Antibody mutations at a modelled interface with a DUF3168 domain-containing protein

The target was a DUF3168 domain-containing protein: MIQQQLFNALKPLVSGRCFYEVIPDTNKEYPVLVYQFPTITPNSALEDGDLDDFTVQIDIYSPNPDDIFALRKPIFTALTENFDFAERVNDFSDYEPDTKLHRRVMTCQIAYGE

The starting antibody Fv, numbered sequentially along each chain, was: VH: QVQLVQSGAEVKKPGSSVKVSCKASGGILRKMDISWVRQAPGQGLEWMGWIEGADGNTNYAQKFQGRVIITADESSNTAYMELNSLKSEDTAVYYCAKEKLVVDTGPNAGAFFLLDIWGQGTMVTVSS VL: DIVLTQTPLSLPVSLGDQASISCRSSQSLLFSNGNTYLHWYLQKPGQSPKLLIYKVSNRDSGVPDRFSGSGSGTDFTLKISRVEAEDLGVYFCSQDRLGETYTFGAGTKLELK

Modelled complex:
């Protein structure tokens, strides 16, 4: 399953603090990764036993901006090493003053099934 | 198994440029990150920069910023390192090396990078 | 940029000696995630460097327990309790900064007296 493969690729980068869609209220340590699939675009060539294209969004949260910067390359490398294809689509940062967390949003296109 | 094969030795004059090639086989360059490292005769290793094969993003060591250009050509499965404005102290063996993300699952789990597969090296001699 | 300074640059030994190699970083290698990205490589003649110790003190698979790494912050040490002939070569400390940059020390040549 794409979700399990993605989780397994990402969790070692953050000591297991890798969550689908939401950070649990019980989480107290950073950095944290949150992943989601904003869209899934089935390849029309599924009859050929081929690739599905997935848009994955990976968010990095930390009160320390150094974590945000440093994790970008390991995350992308983990994708390129563990999937048949990976490409950056979008990559931007913001900051939430109320929680004092830096956030990096990485949107990538990945292909699975090759 | 991934292999990296580099272009042959070169003799250059001061002020000129050199472009070293690094052809990958047994793997697709688009899935690799490639670093360039040099070793002057009898000296240690000096990291010059890397390129992400997937998107062509680069990062250069400050010492080489402005003189080095690292590129990748997906169609030929080949990475390149160009060093401009050569000086005699640039005489060295130049290596390309594939980066590997290593994941440690022990009690202090974490990831780090190493350079695991190296090209054979390209001797560049800069002399008048 | 991070500078790694190794001492000594040459370390002549007899087989069976204890050897100690120092690496000093120009700035702390402790990262905010609690890891210290300081590694040791051994380069034997005609070979590429091979990983020996990662993250200060962790031996890579197959590395004998006569190799040990220690240190923190800016000061790091590699020790060999009993040098064997296969241990001869050039030892490099390195930092990878999670793949952002790489730095190598100048190397320490472990050689027979």
């Amino acid at each position: 399953m794409i979700q399990q493969q993605l989780f397994n690729a990402l969790k070692p980068l953050v000591s297991g603090r890798c969550f689908y869609e939401v950070i649990p209220d019980t989480n107290k340590e950073y950095p944290v990764l949150v992943y989601q699939f904003p869209t899934i675009t089935p390849n029309s060539a599924l009859e050929d036993g081929d690739l599905d294209d997935f848009t994955v969004q990976i968010d990095i949260y930390s009160p320390n901006p150094d974590d945000i910067f440093a994790l970008r390359k390991p995350i992308f490398t983990a994708l390129t090493e563990n999937f048949d294809f990976a490409e950056r689509v979008n990559d931007f940062s913001d900051y939430e003053p109320d929680t004092k967390l830096h956030r990096r949003v990485m949107t990538c296109q990945i292909a699975y099934g090759e | 198994q991934v292999q990296l094969v580099q272009s042959g030795a070169e003799v250059k004059k001061p002020g000129s440029s050199v472009k070293v090639s690094c052809k990958a086989s047994g793997g697709i360059l688009r899935k690799m990150d490639i670093s360039w490292v040099r070793q002057a005769p009898g000296q240690g290793l000096e990291w010059m920069g890397w390129i992400e094969g997937a998107d062509g993003n680069t990062n250069y060591a400050q010492k080489f910023q402005g003189r080095v250009i690292i590129t990748a050509d997906e169609s030929s499965n080949t990475a390149y390192m160009e060093l401009n404005s050569l000086k005699s102290e640039d005489t060295a063996v130049y290596y390309c090396a594939k980066e590997k993300l290593v994941v440690d699952t022990g009690p202090n789990a974490g990831a780090f990078f190493l350079l695991d597969i190296w090209g054979q090296g390209t001797m560049v001699t800069v002399s008048s | 940029d991070i500078v790694l300074t190794q001492t000594p640059l040459s370390l002549p030994v007899s087989l069976g000696d204890q050897a100690s190699i120092s690496c000093r970083s120009s700035q702390s290698l402790l990262f905010s995630n609690g890891n210290t990205y300081l590694h040791w490589y051994l380069q034997k003649p005609g070979q590429s460097p091979k990983l020996l110790i990662y993250k200060v003190s962790n031996r890579d698979s197959g590395v004998p327990d006569r190799f040990s790494g220690s240190g923190s912050g800016t000061d790091f040490t590699l020790k060999i309790s009993r040098v064997e002939a296969e241990d001869l070569g050039v030892y490099f400390c390195s930092q990878d900064r999670l793949g952002e940059t790489y730095t190598f020390g100048a190397g320490t040549k472990l050689e027979l007296k």

All structures were computed, and each effect reported here reflects an assessment of the predicted interface rather than a measurement.

1. The first variant combined asparagine in place of heavy Arg30, arginine in place of heavy Phe113, lysine in place of light Ser32 and glutamine in place of light Glu100. Predicted affinity was far lower than for the starting design, which remained the reference. Heavy Phe113 had rested against target Lys73, Pro74 and Thr77, and light Ser32 had hydrogen-bonded to target Asn64 and Asp67. Arginine beside the target lysine may have been repelled, but the variant could not be reliably positioned.

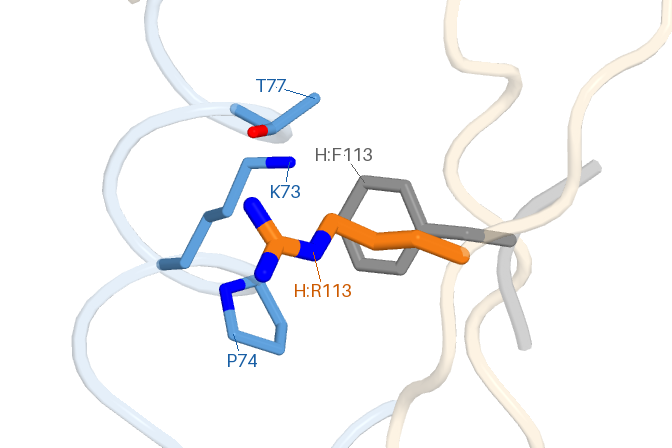
Arginine (orange) in place of heavy Phe113 (gray), overlaid on the earlier pose, with target Lys73, Pro74 and Thr77 (blue). Throughout, dashed lines are the polar contacts of just the one model drawn; the text goes by what most predictions agree on, which may be fewer bonds.

2. Tyrosine in place of light Arg97 left predicted affinity about the same. The ring reached target Phe69, whereas the arginine had no consistent partner, but the added contact brought no evident benefit and was not kept.

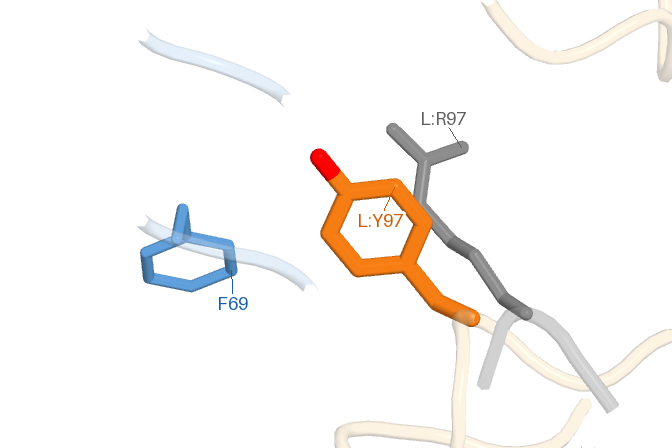
Tyrosine in place of light Arg97, with target Phe69.

3. Histidine in place of heavy Asp33 was predicted to boost binding, and this variant became the reference. In CDR-H1, the aspartate had hydrogen-bonded to target Thr77. Histidine lay against both that residue and target Lys73, a helical turn away, suggesting that a ring covered this surface better. In CDR-H3, the heavy Gly106 backbone gained a hydrogen bond to target Ser15, and heavy Ala109 met target Val14.

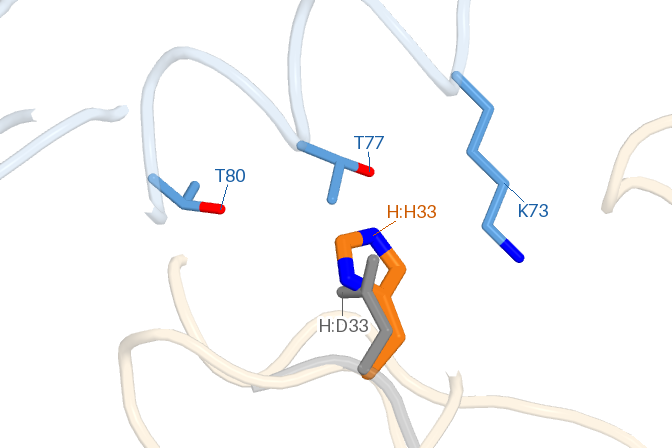
Histidine in place of heavy Asp33, with target Lys73, Thr77 and Thr80.

4. The heavy chain received leucine in place of Arg30, glycine in place of Glu52, isoleucine in place of Leu101 and tyrosine in place of Phe113. The predicted effect was negative. Heavy position 30 lost target Phe85, position 52 lost target Phe76 and its salt bridge to target Arg88, and position 101 no longer reached target Ala78. The tyrosine's new hydrogen bonds to target Thr77 and the Lys73 backbone apparently did not compensate.

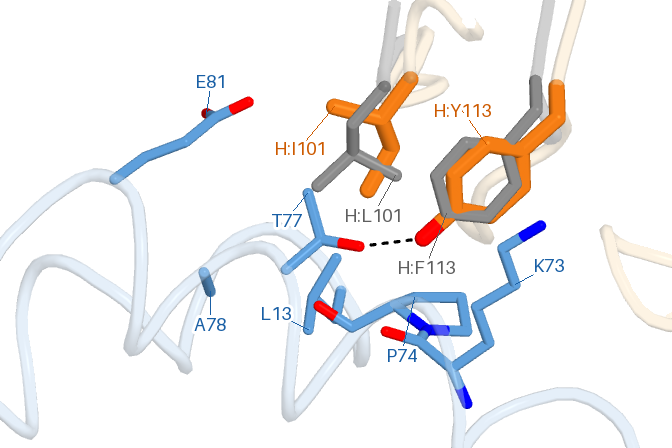
Tyrosine in place of heavy Phe113 and isoleucine in place of heavy Leu101, with target Lys73, Pro74, Thr77 and Ala78.

5. Histidine in place of heavy Trp50 was expected to hurt. The smaller CDR-H2 ring lost contact with target Lys73, whose salt bridge switched from heavy Glu99 to heavy Glu52, while heavy Glu52 and Asp55 left target Phe76. Light Glu100 gained a salt bridge to target Arg72, but the broad indole probably mattered more as a support for the lysine's hydrocarbon stem.

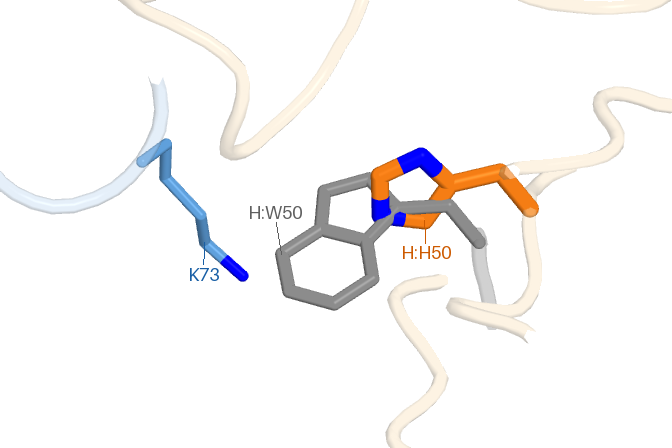
Histidine in place of heavy Trp50, with target Lys73.

6. With glycine in place of light Leu98, predicted affinity was higher, giving a new reference. The CDR-L3 leucine had leaned on target Ala70, whereas glycine only grazed target Ala70, Lys73 and Pro74. Light Glu100 gained a salt bridge to target Arg72, although heavy-chain contacts with target Ala78 and Ser15 were lost at Leu101 and Gly106. Removing the side chain may have let the loop settle more comfortably against the helix.

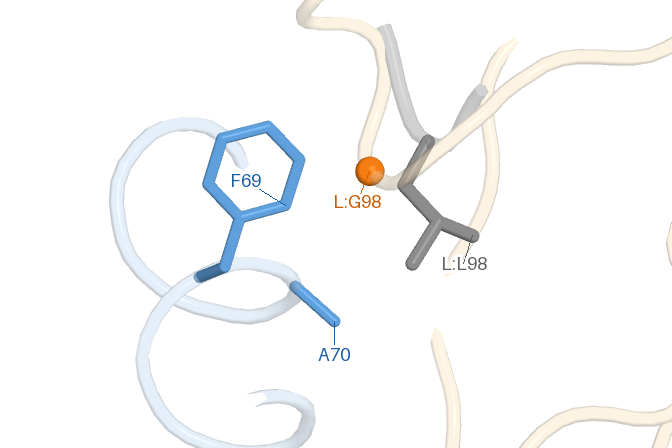
Glycine in place of light Leu98, with target Phe69 and Ala70.

7. The heavy chain received phenylalanine in place of Glu52, isoleucine in place of Val102, glycine in place of Asn108 and proline in place of Ala109. Together these were predicted to diminish binding. Heavy position 52 exchanged salt bridges to target Arg72 and Arg88, and contact with target Phe76, for contact with target Thr80. Heavy Asn57 gained target Arg88, but heavy His33 lost target Thr77. The mutated CDR-H3 residues neither gained nor lost partners, which implicated position 52 without isolating it.

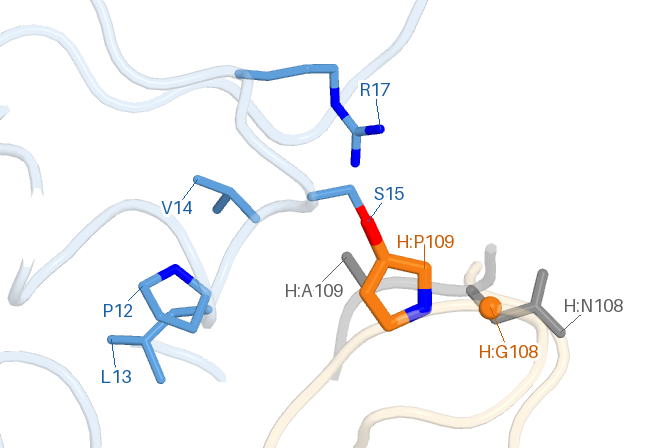
Proline in place of heavy Ala109 and glycine in place of heavy Asn108, with target Pro12, Val14 and Ser15.

8. Serine in place of heavy Gly106 was predicted to be essentially neutral and was not adopted. Neither residue engaged the target steadily in this background, so the added hydroxyl presumably had little to offer.

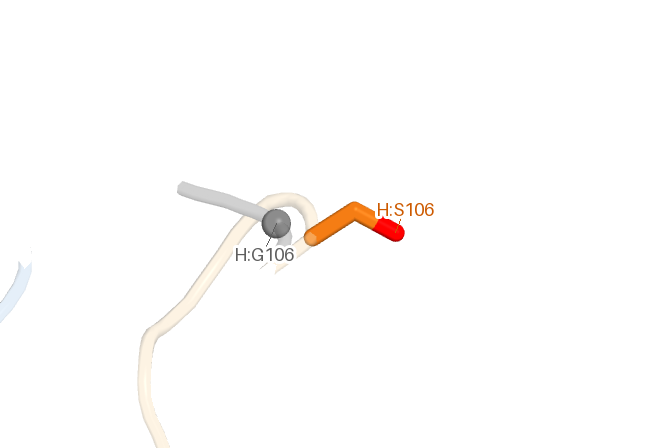
Serine in place of heavy Gly106, with no target residue close enough to draw.

9. Leucine in place of light Gly99 was expected to reduce affinity. The glycine backbone had hydrogen-bonded to target Lys73, and leucine lost that bond without finding another lasting contact. Glycine probably permitted a close approach or loop shape that a side chain hindered.

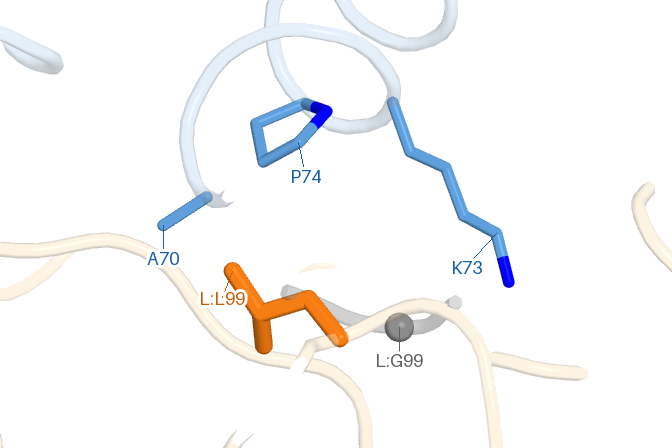
Leucine in place of light Gly99, with target Ala70, Lys73 and Pro74.

10. Leucine in place of light Phe31 made little difference to predicted binding, and phenylalanine stayed. The CDR-L1 ring had touched target Ala70, while leucine made no steady contact, suggesting that this interaction contributed little.

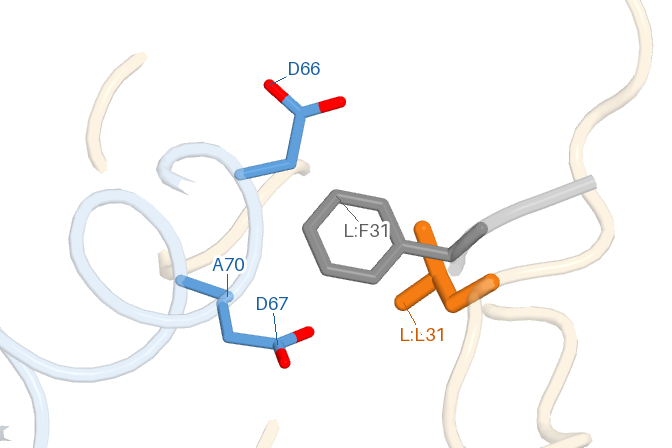
Leucine in place of light Phe31, with target Asp66, Asp67 and Ala70.

11. The heavy chain received tryptophan in place of Glu52, phenylalanine in place of Asn57, phenylalanine in place of Leu101 and proline in place of Ala109. The set was expected to enhance affinity and became the reference. Heavy Trp52 gave up the glutamate's salt bridges but covered target Phe76 and Thr80. Heavy Phe57 lay against target Arg72 and Arg88, which asparagine had only brushed, perhaps supplying cation–π attraction instead. Heavy Phe101 kept target Pro74 and Thr77 and extended to Ala78 and Glu81. Heavy Pro109 stayed on target Ser15, and neighbouring heavy Gly110 formed a backbone-to-backbone hydrogen bond with target Pro12. Broader aromatic coverage plausibly outweighed the losses, which included the hydrogen bond from heavy His33 to target Thr77, but no single mutation could be credited.

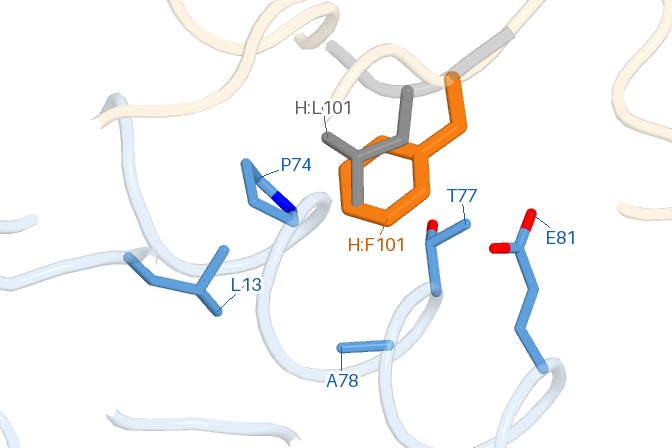
Phenylalanine in place of heavy Leu101, with target Pro74, Thr77, Ala78 and Glu81.

12. For serine in place of light Gly98, the predicted effect was strongly negative. Serine turned a glancing contact with target Ala70 into a closer one and hydrogen-bonded to its backbone. The heavy chain gained contacts with target Leu13 and Pro74, but its Gly110 bond to target Pro12 disappeared. Since both leucine and serine fared worse than glycine, this position seemed to need flexibility or clearance more than contact.

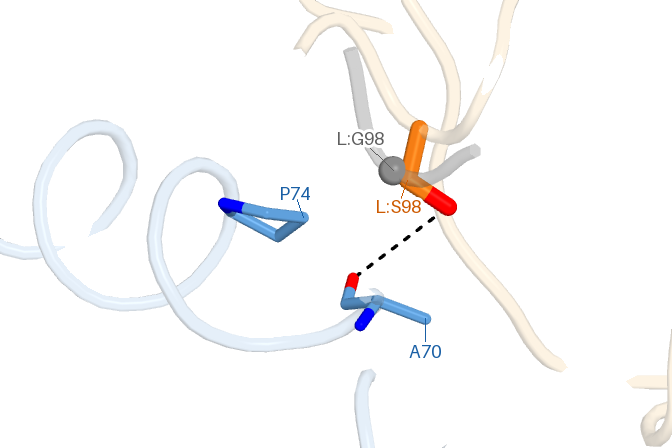
Serine in place of light Gly98, with target Ala70 and Pro74.

13. Tyrosine in place of light Gly99 was predicted to diminish binding greatly. The ring met target Pro74, but the backbone hydrogen bond to target Lys73 vanished, as it had with leucine. Heavy Phe57 also parted from target Arg72, heavy Gly110 from target Pro12, and light Arg97 from a salt bridge it had by then formed with target Asp66. Such scattered losses suggested that the bulk shifted the wider interface.

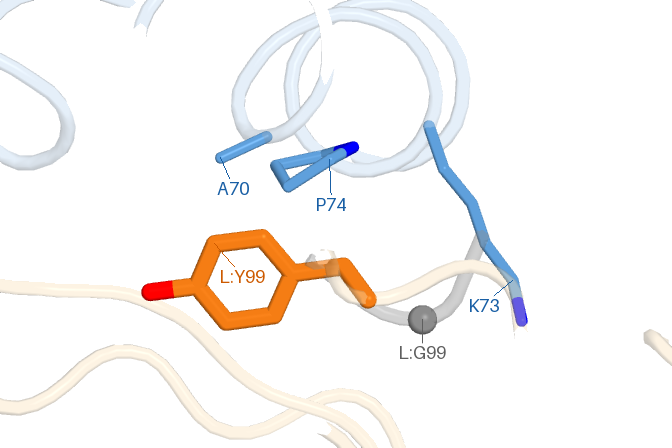
Tyrosine in place of light Gly99, with target Ala70, Lys73 and Pro74.

14. Threonine in place of heavy Ile28 was expected neither to help nor to hurt, and the reference stood. Neither side chain at this CDR-H1 position made a persistent contact with the target.

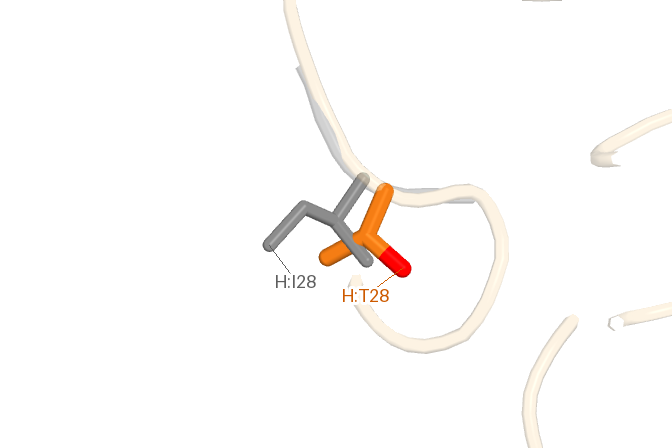
Threonine in place of heavy Ile28, with no target residue close enough to draw.

15. This variant combined phenylalanine in place of heavy Trp50, proline in place of heavy Glu99, tryptophan in place of heavy Phe101 and glutamate in place of light Gly99. Predicted affinity was much lower. No dependable bound arrangement emerged, so the new contacts were unknown. Heavy Trp50, heavy Glu99 and light Gly99 had all engaged target Lys73, making disruption around that lysine a plausible cause.

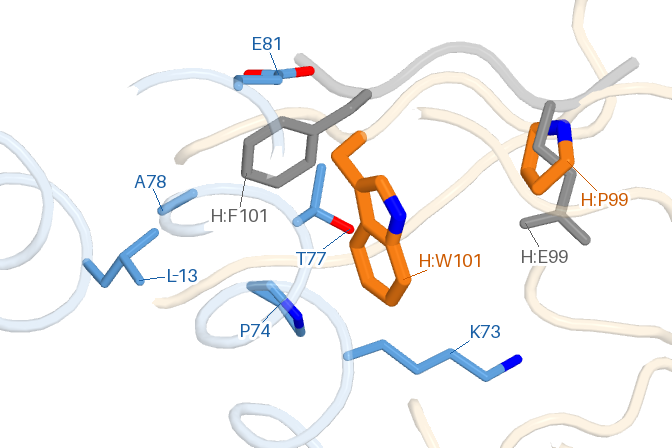
Tryptophan in place of heavy Phe101 and proline in place of heavy Glu99, with target Lys73, Pro74, Thr77 and Glu81.

16. Leucine in place of heavy Pro109 was expected to hurt. Both residues sat against target Ser15, so the contacts did not explain the difference. Proline's restricted backbone may have steadied CDR-H3.

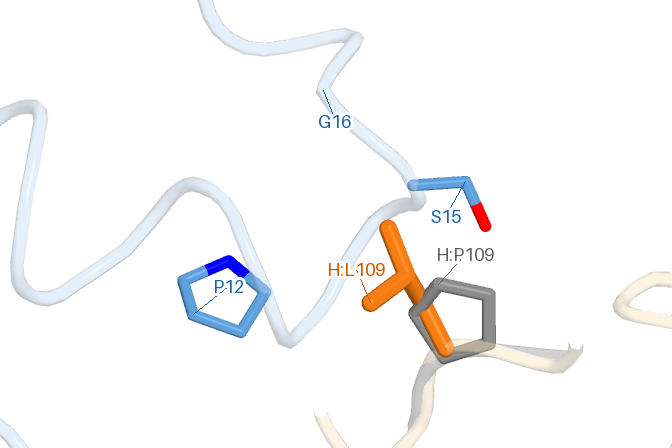
Leucine in place of heavy Pro109, with target Pro12, Ser15 and Gly16.

17. This variant combined tryptophan in place of heavy Phe57, serine in place of heavy Phe113, tyrosine in place of light Arg97 and aspartate in place of light Glu100. It was expected to reduce affinity sharply. Heavy Trp57 additionally reached target Lys73 and Phe76, but heavy Ser113 lost the ring's contacts with target Lys73, Pro74 and Thr77. Both light positions left target Phe69, and light Tyr97 traded the salt bridge with target Asp66 for packing and a hydrogen bond to target Asp67. Heavy Phe101 also withdrew from target Ala78 and Glu81. Losing the ring at heavy position 113 may have contributed, though it was never tested alone.

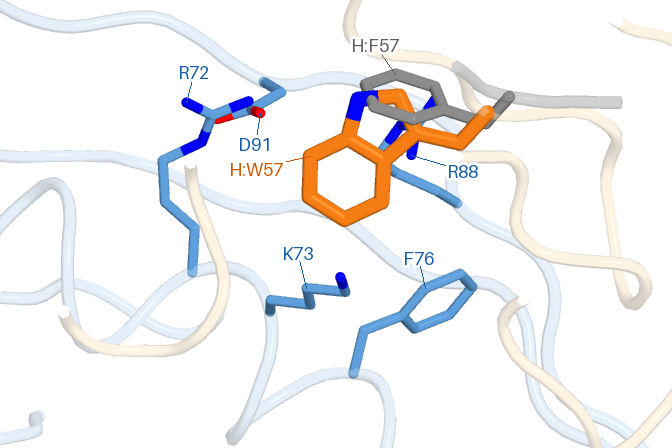
Tryptophan in place of heavy Phe57, with target Arg72, Lys73, Phe76 and Arg88.

The best design overall was variant 11, which added heavy Trp52, Phe57, Phe101 and Pro109 to the earlier heavy His33 and light Gly98. Its interface was modelled with confidence, and its predicted affinity was far higher than at the start.

Its sequence was: VH: QVQLVQSGAEVKKPGSSVKVSCKASGGILRKMHISWVRQAPGQGLEWMGWIWGADGFTNYAQKFQGRVIITADESSNTAYMELNSLKSEDTAVYYCAKEKFVVDTGPNPGAFFLLDIWGQGTMVTVSS VL: DIVLTQTPLSLPVSLGDQASISCRSSQSLLFSNGNTYLHWYLQKPGQSPKLLIYKVSNRDSGVPDRFSGSGSGTDFTLKISRVEAEDLGVYFCSQDRGGETYTFGAGTKLELK

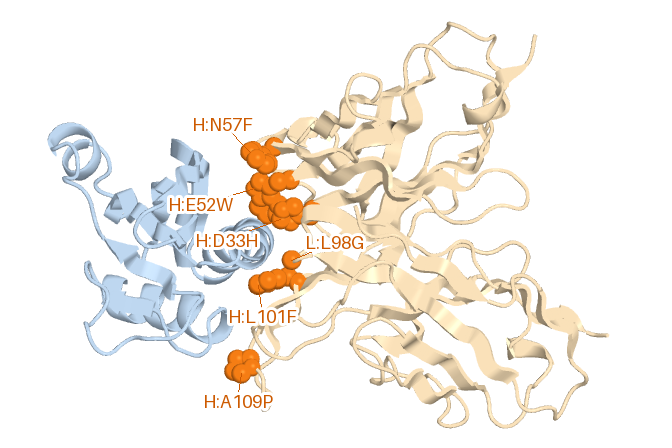
The final complex, with the target pale blue, the binder pale orange and side chains differing from the start as orange spheres.

Taken together, the predictions favored a binder that covered the target's helical surface from Asp66 to Glu81 and surrounded its Lys73. That lysine was held by rings at heavy positions 33, 50 and 113, an acidic side chain at heavy 99, and the backbone of light Gly99. Aromatic residues at heavy 52, 57 and 101 were favored as a group, covering target Phe76, Arg72, Arg88 and the helix face toward Glu81, while proline was preferred to leucine at heavy 109 beside target Ser15. Light positions 98 and 99 both did best as glycine. The predictions argued against adding side chains at either glycine or shrinking heavy Trp50 and, less certainly, against replacing heavy Phe113. An extra hydrogen bond or contact was not in itself a sign of stronger predicted binding.